The target is a histidine phosphatase family protein from a Bdellovibrionales bacterium, possibly just one domain of it.

Target sequence: MGTKYLHLVRHGQYIMDKDQKKYGQLTTLGRFQARRTGKRLNEYAISVVHVSTMIRAQETGEIVLDGLNSVKWRNSSLLIEGIPQFPKELIKRQKLEKSKIREAKQRMDSAFKKFFNPYKGKGERHEVLVCHGNIIRYLVAKSIEVDTSKWINFDIFQCSISTVAIEPDGKRRLLTFGEIGHIPIKKRTFL

Starting binder: DVIERLAERAEDYGADAEEYDGYIYIVFTDPEDGNYTVFRYFYEDLEDFSDEELDDLLKKIYNR

Predicted starting complex, target first:
Amino acid sequence: MGTKYLHLVRHGQYIMDKDQKKYGQLTTLGRFQARRTGKRLNEYAISVVHVSTMIRAQETGEIVLDGLNSVKWRNSSLLIEGIPQFPKELIKRQKLEKSKIREAKQRMDSAFKKFFNPYKGKGERHEVLVCHGNIIRYLVAKSIEVDTSKWINFDIFQCSISTVAIEPDGKRRLLTFGEIGHIPIKKRTFL
Amino acid sequence: DVIERLAERAEDYGADAEEYDGYIYIVFTDPEDGNYTVFRYFYEDLEDFSDEELDDLLKKIYNR
């Protein structure tokens, strides 16, 4: 059995436009960011790209895949965005639905169980998850057994790459968090 | 008070802004699926923003 590397990609910069036909689409800058990330990931032998079903992640995944050779595509609604944990006082004051927060955490815990398992084959395996800022921060925190309630204290640029290594015995190491050297400084965005 | 001005403006974008423990939290309901997302800022980073700078921040978040 060999090591599995999960490469978690935050989607590129995207549009929330009053014109619905552009809603959720990447900006021109977001498409550039995604192309650079695809080029960076091509340095690995990627086996599969798992993509959140949200429009912004789908477009990012499509562009990343264009930079890769012979890679499988898999959609997952487990990889959609949410708030997995939030201060109780803010939940009250902002009148947030507690069920949506609980559901987001349960969904992200399911994503962890599905994707952060050991590889049963031989040699190295490289898989990509194209998803979102909050879920990446949560999954990374969970993967190295730090307090997941502090997920919001991490931050990552759009189209950054965070890599977790998973050994055959289930031990995990965070190798990179928010890797962004493939994107010029002036092109880096959080939103 | 920056949080009052920001909260009033955020309403136009369907967002909710609150101050908590030295931070400002801007929560959005994603129109695609109804799930929440959030941006967090240090209070001191925004406290001196003009109304125009607050509008620019919200427009940037909305990609307008």

All structures and outcomes here are computed predictions, not laboratory measurements.

## Two strand residues

What do Tyr25Phe and Val38Ile do together? The binder's Tyr25 lies against the target's Phe86, Leu90 and Ile152, and Val38 against the target's Ile83, Phe86 and Trp151.

Predicted binding is about the same, so the starting design stays. Both new side chains keep those partners, and Ile38 also reaches Ile152. This greasy patch seems to accept similar hydrophobic shapes.

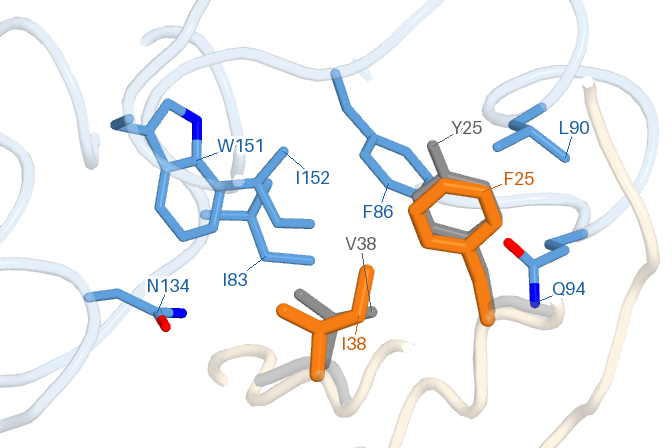
Tyr25Phe and Val38Ile near the target's Ile83, Phe86, Leu90 and Ile152, with old side chains gray, new ones orange and target residues blue. Here and below, any dashes link polar atoms that lie close in one sampled model; some don't hold up in repeat predictions, and the text doesn't count them.

## A longer acid and an arginine

How does the binder take Asp30Glu with Tyr62Arg? Asp30 forms a salt bridge with the target's Arg56 and a hydrogen bond with its Tyr23. Tyr62, in the third helix, rests on the target's Met16, and their backbones share a hydrogen bond.

The predicted effect is strongly negative. Glu30 bonds to the target's Tyr14 instead, and Arg62 only grazes Met16 and Leu191. Either loss could be responsible.

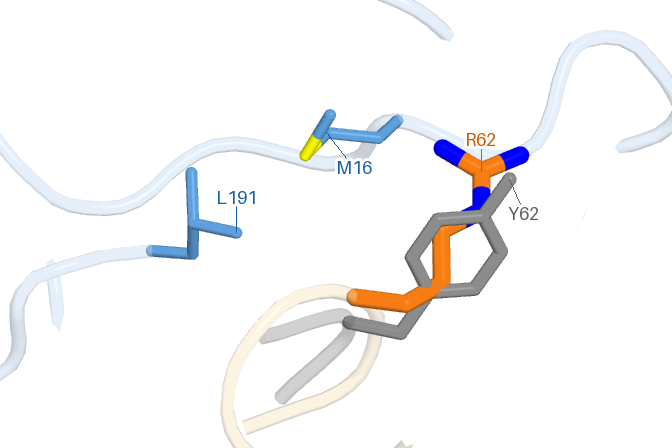
Tyr62Arg beside the target's Met16 and Leu191, with the old binder laid onto the new pose.

## A valine and an amide

What about Ala17Val plus Glu32Gln? Ala17, in the binder's first strand, just brushes the target's Gln94. Glu32, in a loop, contacts the target's Met54 and Ile55 and hydrogen-bonds to the Ile55 backbone.

Predicted binding is far weaker, and the variant has no reliable placement on the target. Removing the charge at 32 or adding bulk at 17 might be the cause, but there are no dependable contacts to check.

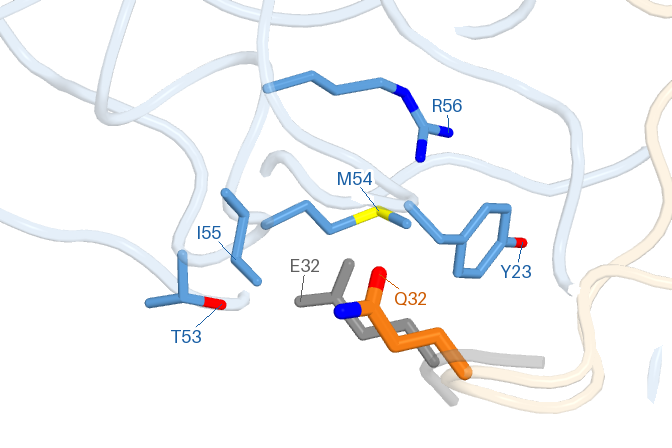
Glu32Gln with the target's Met54, Ile55 and Arg56.

## A ring at the tail

Does Arg64Phe matter? The binder's terminal arginine makes only glancing contact with the target's Met16.

The mutation is predicted to be harmless, but is not kept. Phe64 settles against the target's Gln13 and Thr27, while the binder's Tyr20 loses its hydrogen bond to the target's Glu89. New contact need not bring a predicted gain.

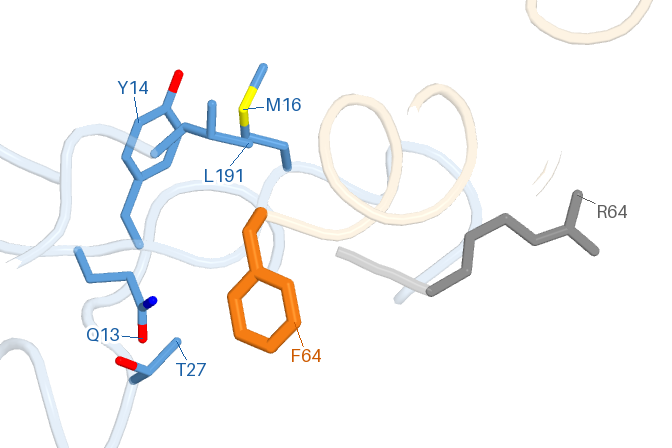
Arg64Phe near the target's Gln13, Met16 and Thr27, with the old binder laid onto the new pose.

## Lysine in the third strand

What happens with Tyr36Lys? The binder's tyrosine nestles among the target's Ile83, Leu96, Lys100 and Ile101, and hydrogen-bonds to the backbone of Glu97.

This mutation alone is predicted to be very harmful. Lys36 keeps Ile83 and Leu96 and gains a backbone hydrogen bond to the target's Asn134, but loses the rest. The whole binder shifts, pulling its Asp16 off the target's Gln94. A slim, charged chain probably cannot fill this largely hydrophobic site as the ring does.

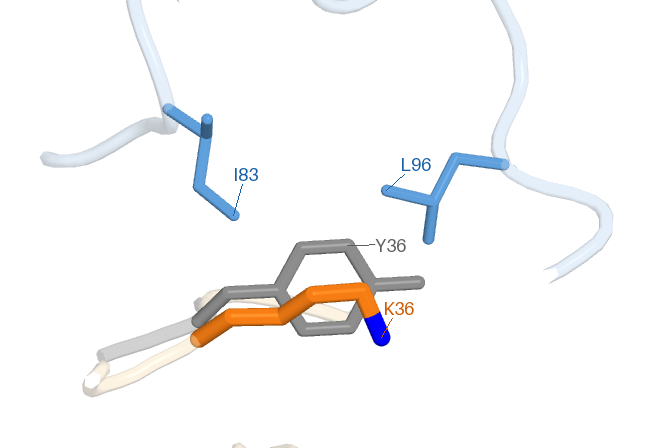
Tyr36Lys with the target's Ile83 and Leu96, the old binder laid onto the new pose.

## Entering the loop

Where do Asp30Trp and Pro31Asp lead? The binder's Asp30 bonds to the target's Arg56 and Tyr23, and Pro31 leans on that same tyrosine.

Predicted binding is much weaker, with no trustworthy pose. Tryptophan cannot form the salt bridge, and losing proline may loosen the loop, though the two effects cannot be separated.

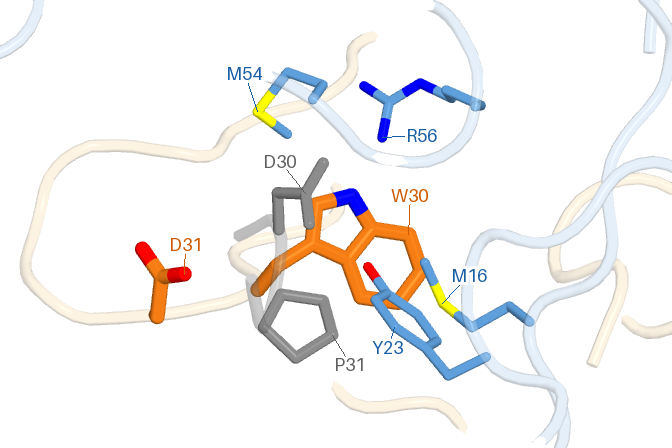
Asp30Trp and Pro31Asp near the target's Tyr23, Met54 and Arg56, with the variant laid onto the earlier design's pose.

## An acid in the second strand

What does Thr29Glu change? The binder's threonine has no consistent partner on the target.

Predicted binding is stronger, making this the best design so far. Glu29 forms a salt bridge with the target's Lys100, which apparently outweighs the like charge of the target's Glu97 nearby. Farther off, the binder's Asn63 picks up the target's Gln13 and Thr27.

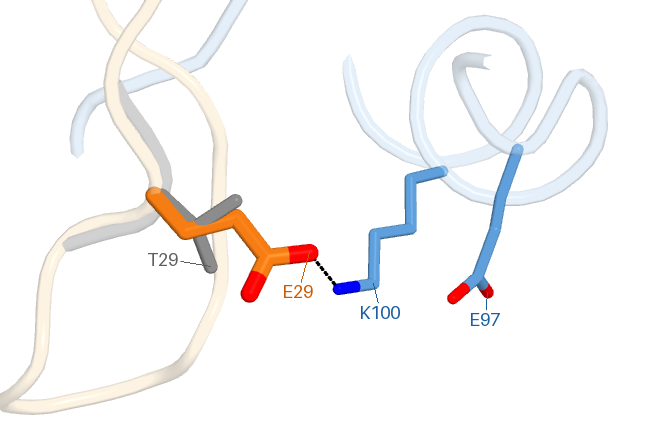
Thr29Glu with the target's Glu97 and Lys100.

## A lysine and an amide

How do Ala17Lys and Glu29Gln fare? The binder's Ala17 skims the target's Gln94, while Glu29 pairs with the target's Lys100, close to Glu97.

Together they are predicted to be very harmful. Lys17 adds no real contact, Gln29 hardly reaches Lys100, and the binder's Ile61 and Tyr62 slip off the target's Met16. The lost salt bridge probably contributes, but position 17 is suspect too: both variants that enlarge it fare badly.

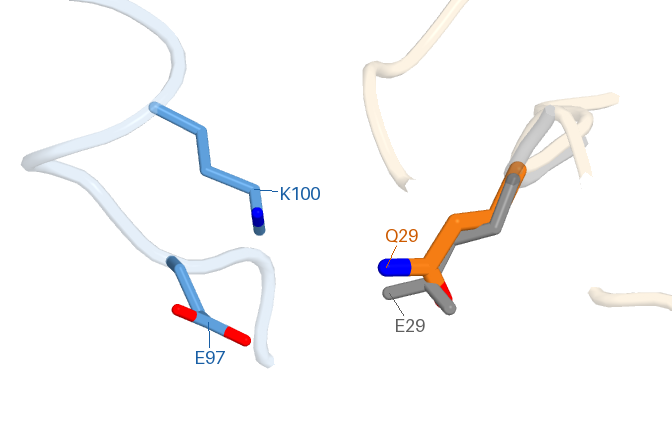
Glu29Gln with the target's Glu97 and Lys100.

## Trading hydroxyls

What comes of Phe28Tyr with Tyr62Phe? Both binder rings touch the target's Met16. Tyr62 now also contacts the target's Asp17, with a hydrogen bond between their backbones.

The predicted effect is positive, and both mutations join Glu29 in the best design so far. The rings stay on Met16 and the backbone bond survives. The binder's Arg64 gains contact with the target's Gln13 and a backbone bond to Met16, while a few contacts elsewhere fade. A better-seated tail may explain the gain, but neither mutation can claim it alone.

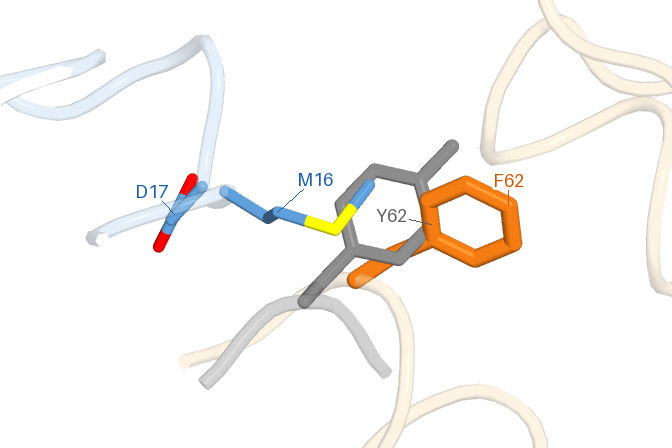
Tyr62Phe with the target's Met16 and Asp17.

## Two loop acids

Do Gly14Asp and Asn63Glu make a difference? The binder's Gly14 has no steady contact, and Asn63 now only grazes the target's Asp17.

Predicted binding is essentially unchanged, and the pair is dropped. Asp14 forms a salt bridge with the target's Lys18, and Glu63 stays on the fringe. The binder's Tyr28 and Phe62 both leave the target's Met16, perhaps cancelling any benefit.

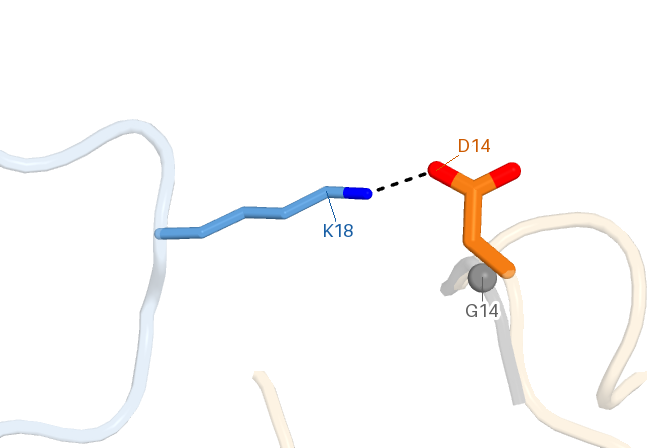
Gly14Asp with the target's Lys18.

## An asparagine and a proline

How does Tyr25Asn with Asp33Pro turn out? The binder's Tyr25 covers the target's Phe86, Leu90 and Ile152, and its backbone now bonds to Gln94. Asp33 sits against the target's Met54.

The predicted effect is large and negative. Asn25 loses Ile152, while Pro33 keeps Met54 and adds the target's Ile80. A small polar side chain likely covers the hydrophobic patch poorly, though proline could also strain the loop.

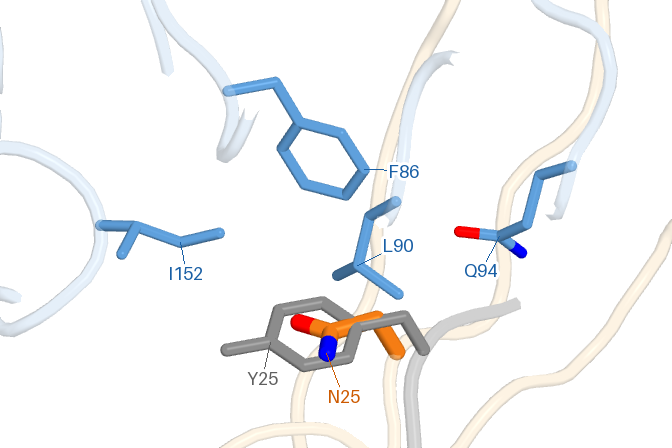
Tyr25Asn with the target's Phe86, Leu90, Gln94 and Ile152.

## Glycine in a strand

What if Thr37Gly accompanies Asn63Glu? The binder's Thr37 lightly touches the target's Ile83 and Asn134, and Asn63 brushes the target's Asp17.

The pair is predicted to be helpful and carries forward into the best design so far. Gly37 retains only faint contact with Ile83, and Glu63 skims the target's Asp17 and Gln20. The earlier variant with Asn63Glu showed no gain, which hints at the glycine, but neither is tested alone and the contacts offer little explanation.

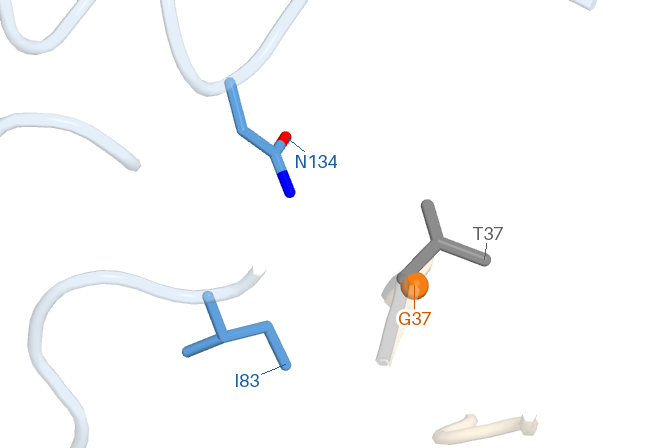
Thr37Gly with the target's Ile83 and Asn134.

## One hydroxyl off, one acid shorter

What is the effect of Tyr20Phe plus Glu63Asp? The binder's Tyr20 lies along the target's Pro87, Glu89 and Leu90, hydrogen-bonding to Glu89. Glu63 is at the edge, by the target's Asp17 and Gln20.

The predicted effect is neutral, so neither is adopted. Phe20 keeps the packing without the hydrogen bond, suggesting that the ring matters more than its hydroxyl. Asp63 sits near the like-charged Asp17 at no obvious cost.

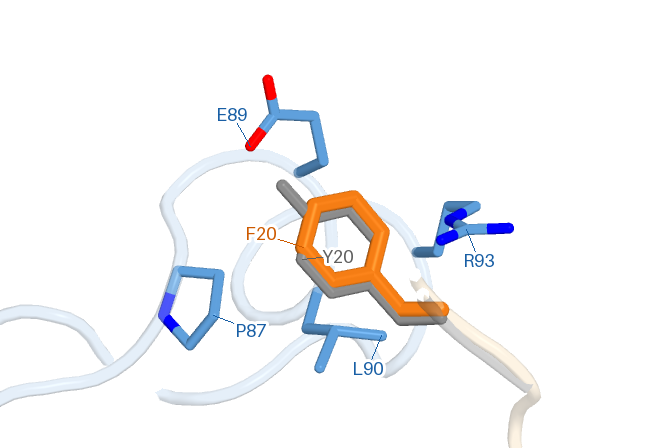
Tyr20Phe with the target's Pro87, Glu89, Leu90 and Arg93.

## Reversing a charge

How does Glu19Lys play out? The binder's Glu19 hydrogen-bonds to the target's Arg93 through its own backbone.

The reversal is predicted to be harmless, though it is not retained. Lys19 makes the same bond, and a backbone contact presumably depends little on the side chain's charge.

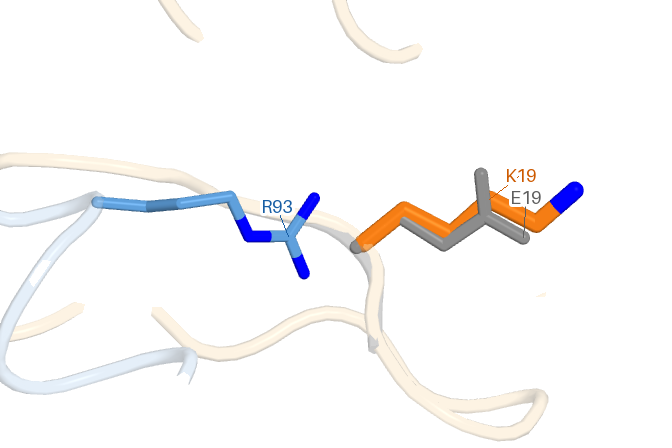
Glu19Lys with the target's Arg93.

## Replacing two tyrosines

What follows from Tyr13Leu with Tyr25Phe? Tyr13, in the binder's first helix, scarcely meets the target's Lys18. Tyr25 rests on the target's Phe86, Leu90 and Ile152.

Predicted binding stays about level, and the best design so far stands. Leu13 remains peripheral, while Phe25 holds the same patch and adds a backbone hydrogen bond to the target's Gln94.

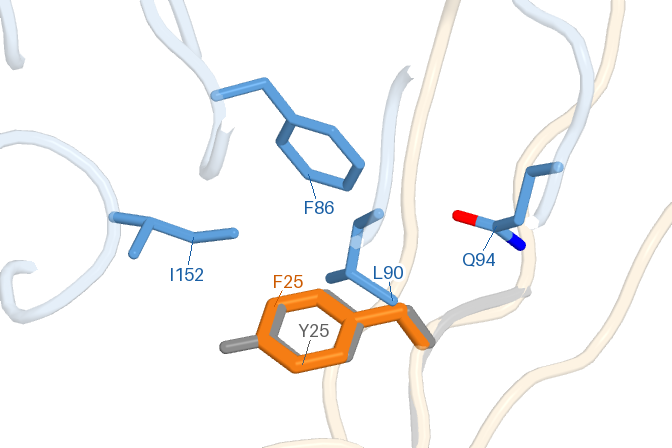
Tyr25Phe with the target's Phe86, Leu90, Gln94 and Ile152.

## Position 25 alone

And Tyr25Phe by itself? The binder's tyrosine again starts against the target's Phe86, Leu90 and Ile152.

On its own the mutation is predicted to be harmless, with no gain to carry forward. Phe25 keeps the same partners, so the hydroxyl appears dispensable.

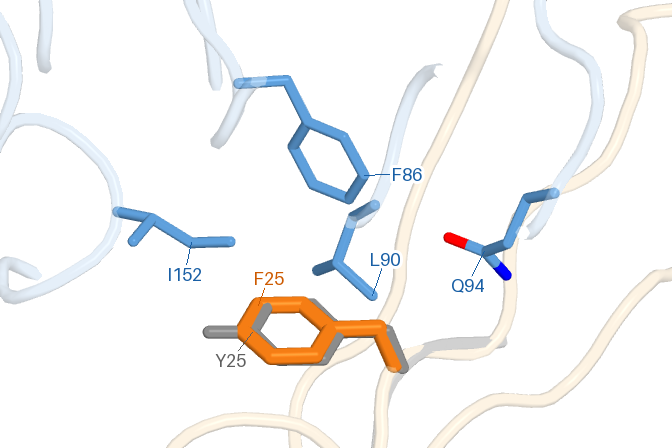
Tyr25Phe alone, beside the target's Phe86, Leu90, Gln94 and Ile152.

## An arginine and a glutamate

What do Glu32Arg and Tyr36Glu bring? The binder's Glu32 holds the target's Met54 and Ile55. Tyr36 sits among the target's Ile83, Leu96, Lys100 and Ile101 and bonds to the Glu97 backbone.

Predicted binding is far weaker. Arg32 turns to the target's Tyr23, and Glu36 keeps only Ile83 and Leu96. The loss at 36 echoes Tyr36Lys, suggesting that neither charge replaces the ring, although Arg32 may share the blame.

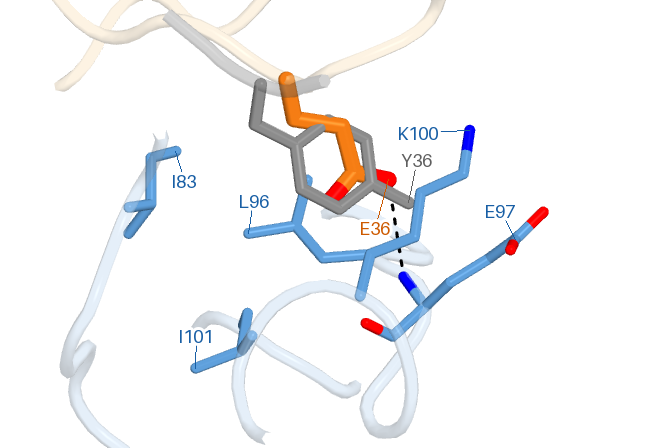
Tyr36Glu with the target's Ile83, Leu96, Glu97, Lys100 and Ile101.

## Glycine near the tail

What does Glu63Gly do? The binder's glutamate only fleetingly meets the target's Asp17 and Gln20.

The predicted effect is negligible, and Glu63 stays. Gly63 is equally marginal, though the binder's Arg64 loses a hydrogen bond to the backbone of the target's Tyr14. The side chain at 63 seems to contribute little.

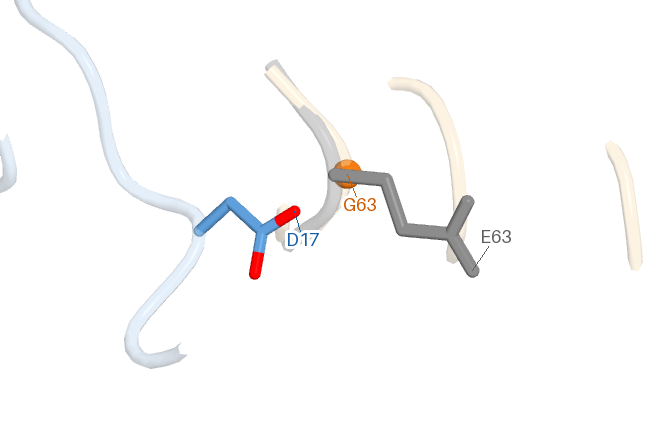
Glu63Gly with the target's Asp17.

## What this target wants

The overall best design carries Phe28Tyr, Thr29Glu, Thr37Gly, Tyr62Phe and Asn63Glu. Its modelled interface is confident, and its predicted binding is far stronger than the starting binder's.

Final binder: DVIERLAERAEDYGADAEEYDGYIYIVYEDPEDGNYGVFRYFYEDLEDFSDEELDDLLKKIFER

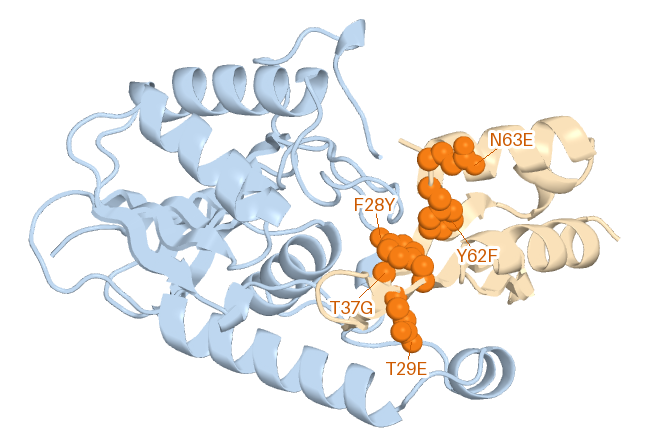
The final complex, with the target pale blue, the binder pale orange and side chains that differ from the start as orange spheres.

The predictions favor a binder whose strands cover the target's Ile83, Phe86, Leu90, Leu96 and Ile152 with hydrophobic side chains: tyrosine at 36, tyrosine or phenylalanine at 20 and 25, and valine or isoleucine at 38. Rings at binder positions 28 and 62 suit the target's Met16.

Around that core, they favor acids on the binder: Glu29 for the target's Lys100, Asp30 for its Arg56 and Glu32 by the Ile55 backbone. The binder's Asp16 and Glu18 also engage the target's Gln94 and Arg93, though neither was varied. Glycine at 37 belongs to a favored pair, while binder positions 13, 19 and 63 look tolerant.

The clearest thing to avoid is a charged side chain in place of the binder's Tyr36. On evidence from paired mutations only, the predictions also disfavor enlarging Ala17, a small polar residue at 25, arginine at 62 and changes across positions 30 to 33.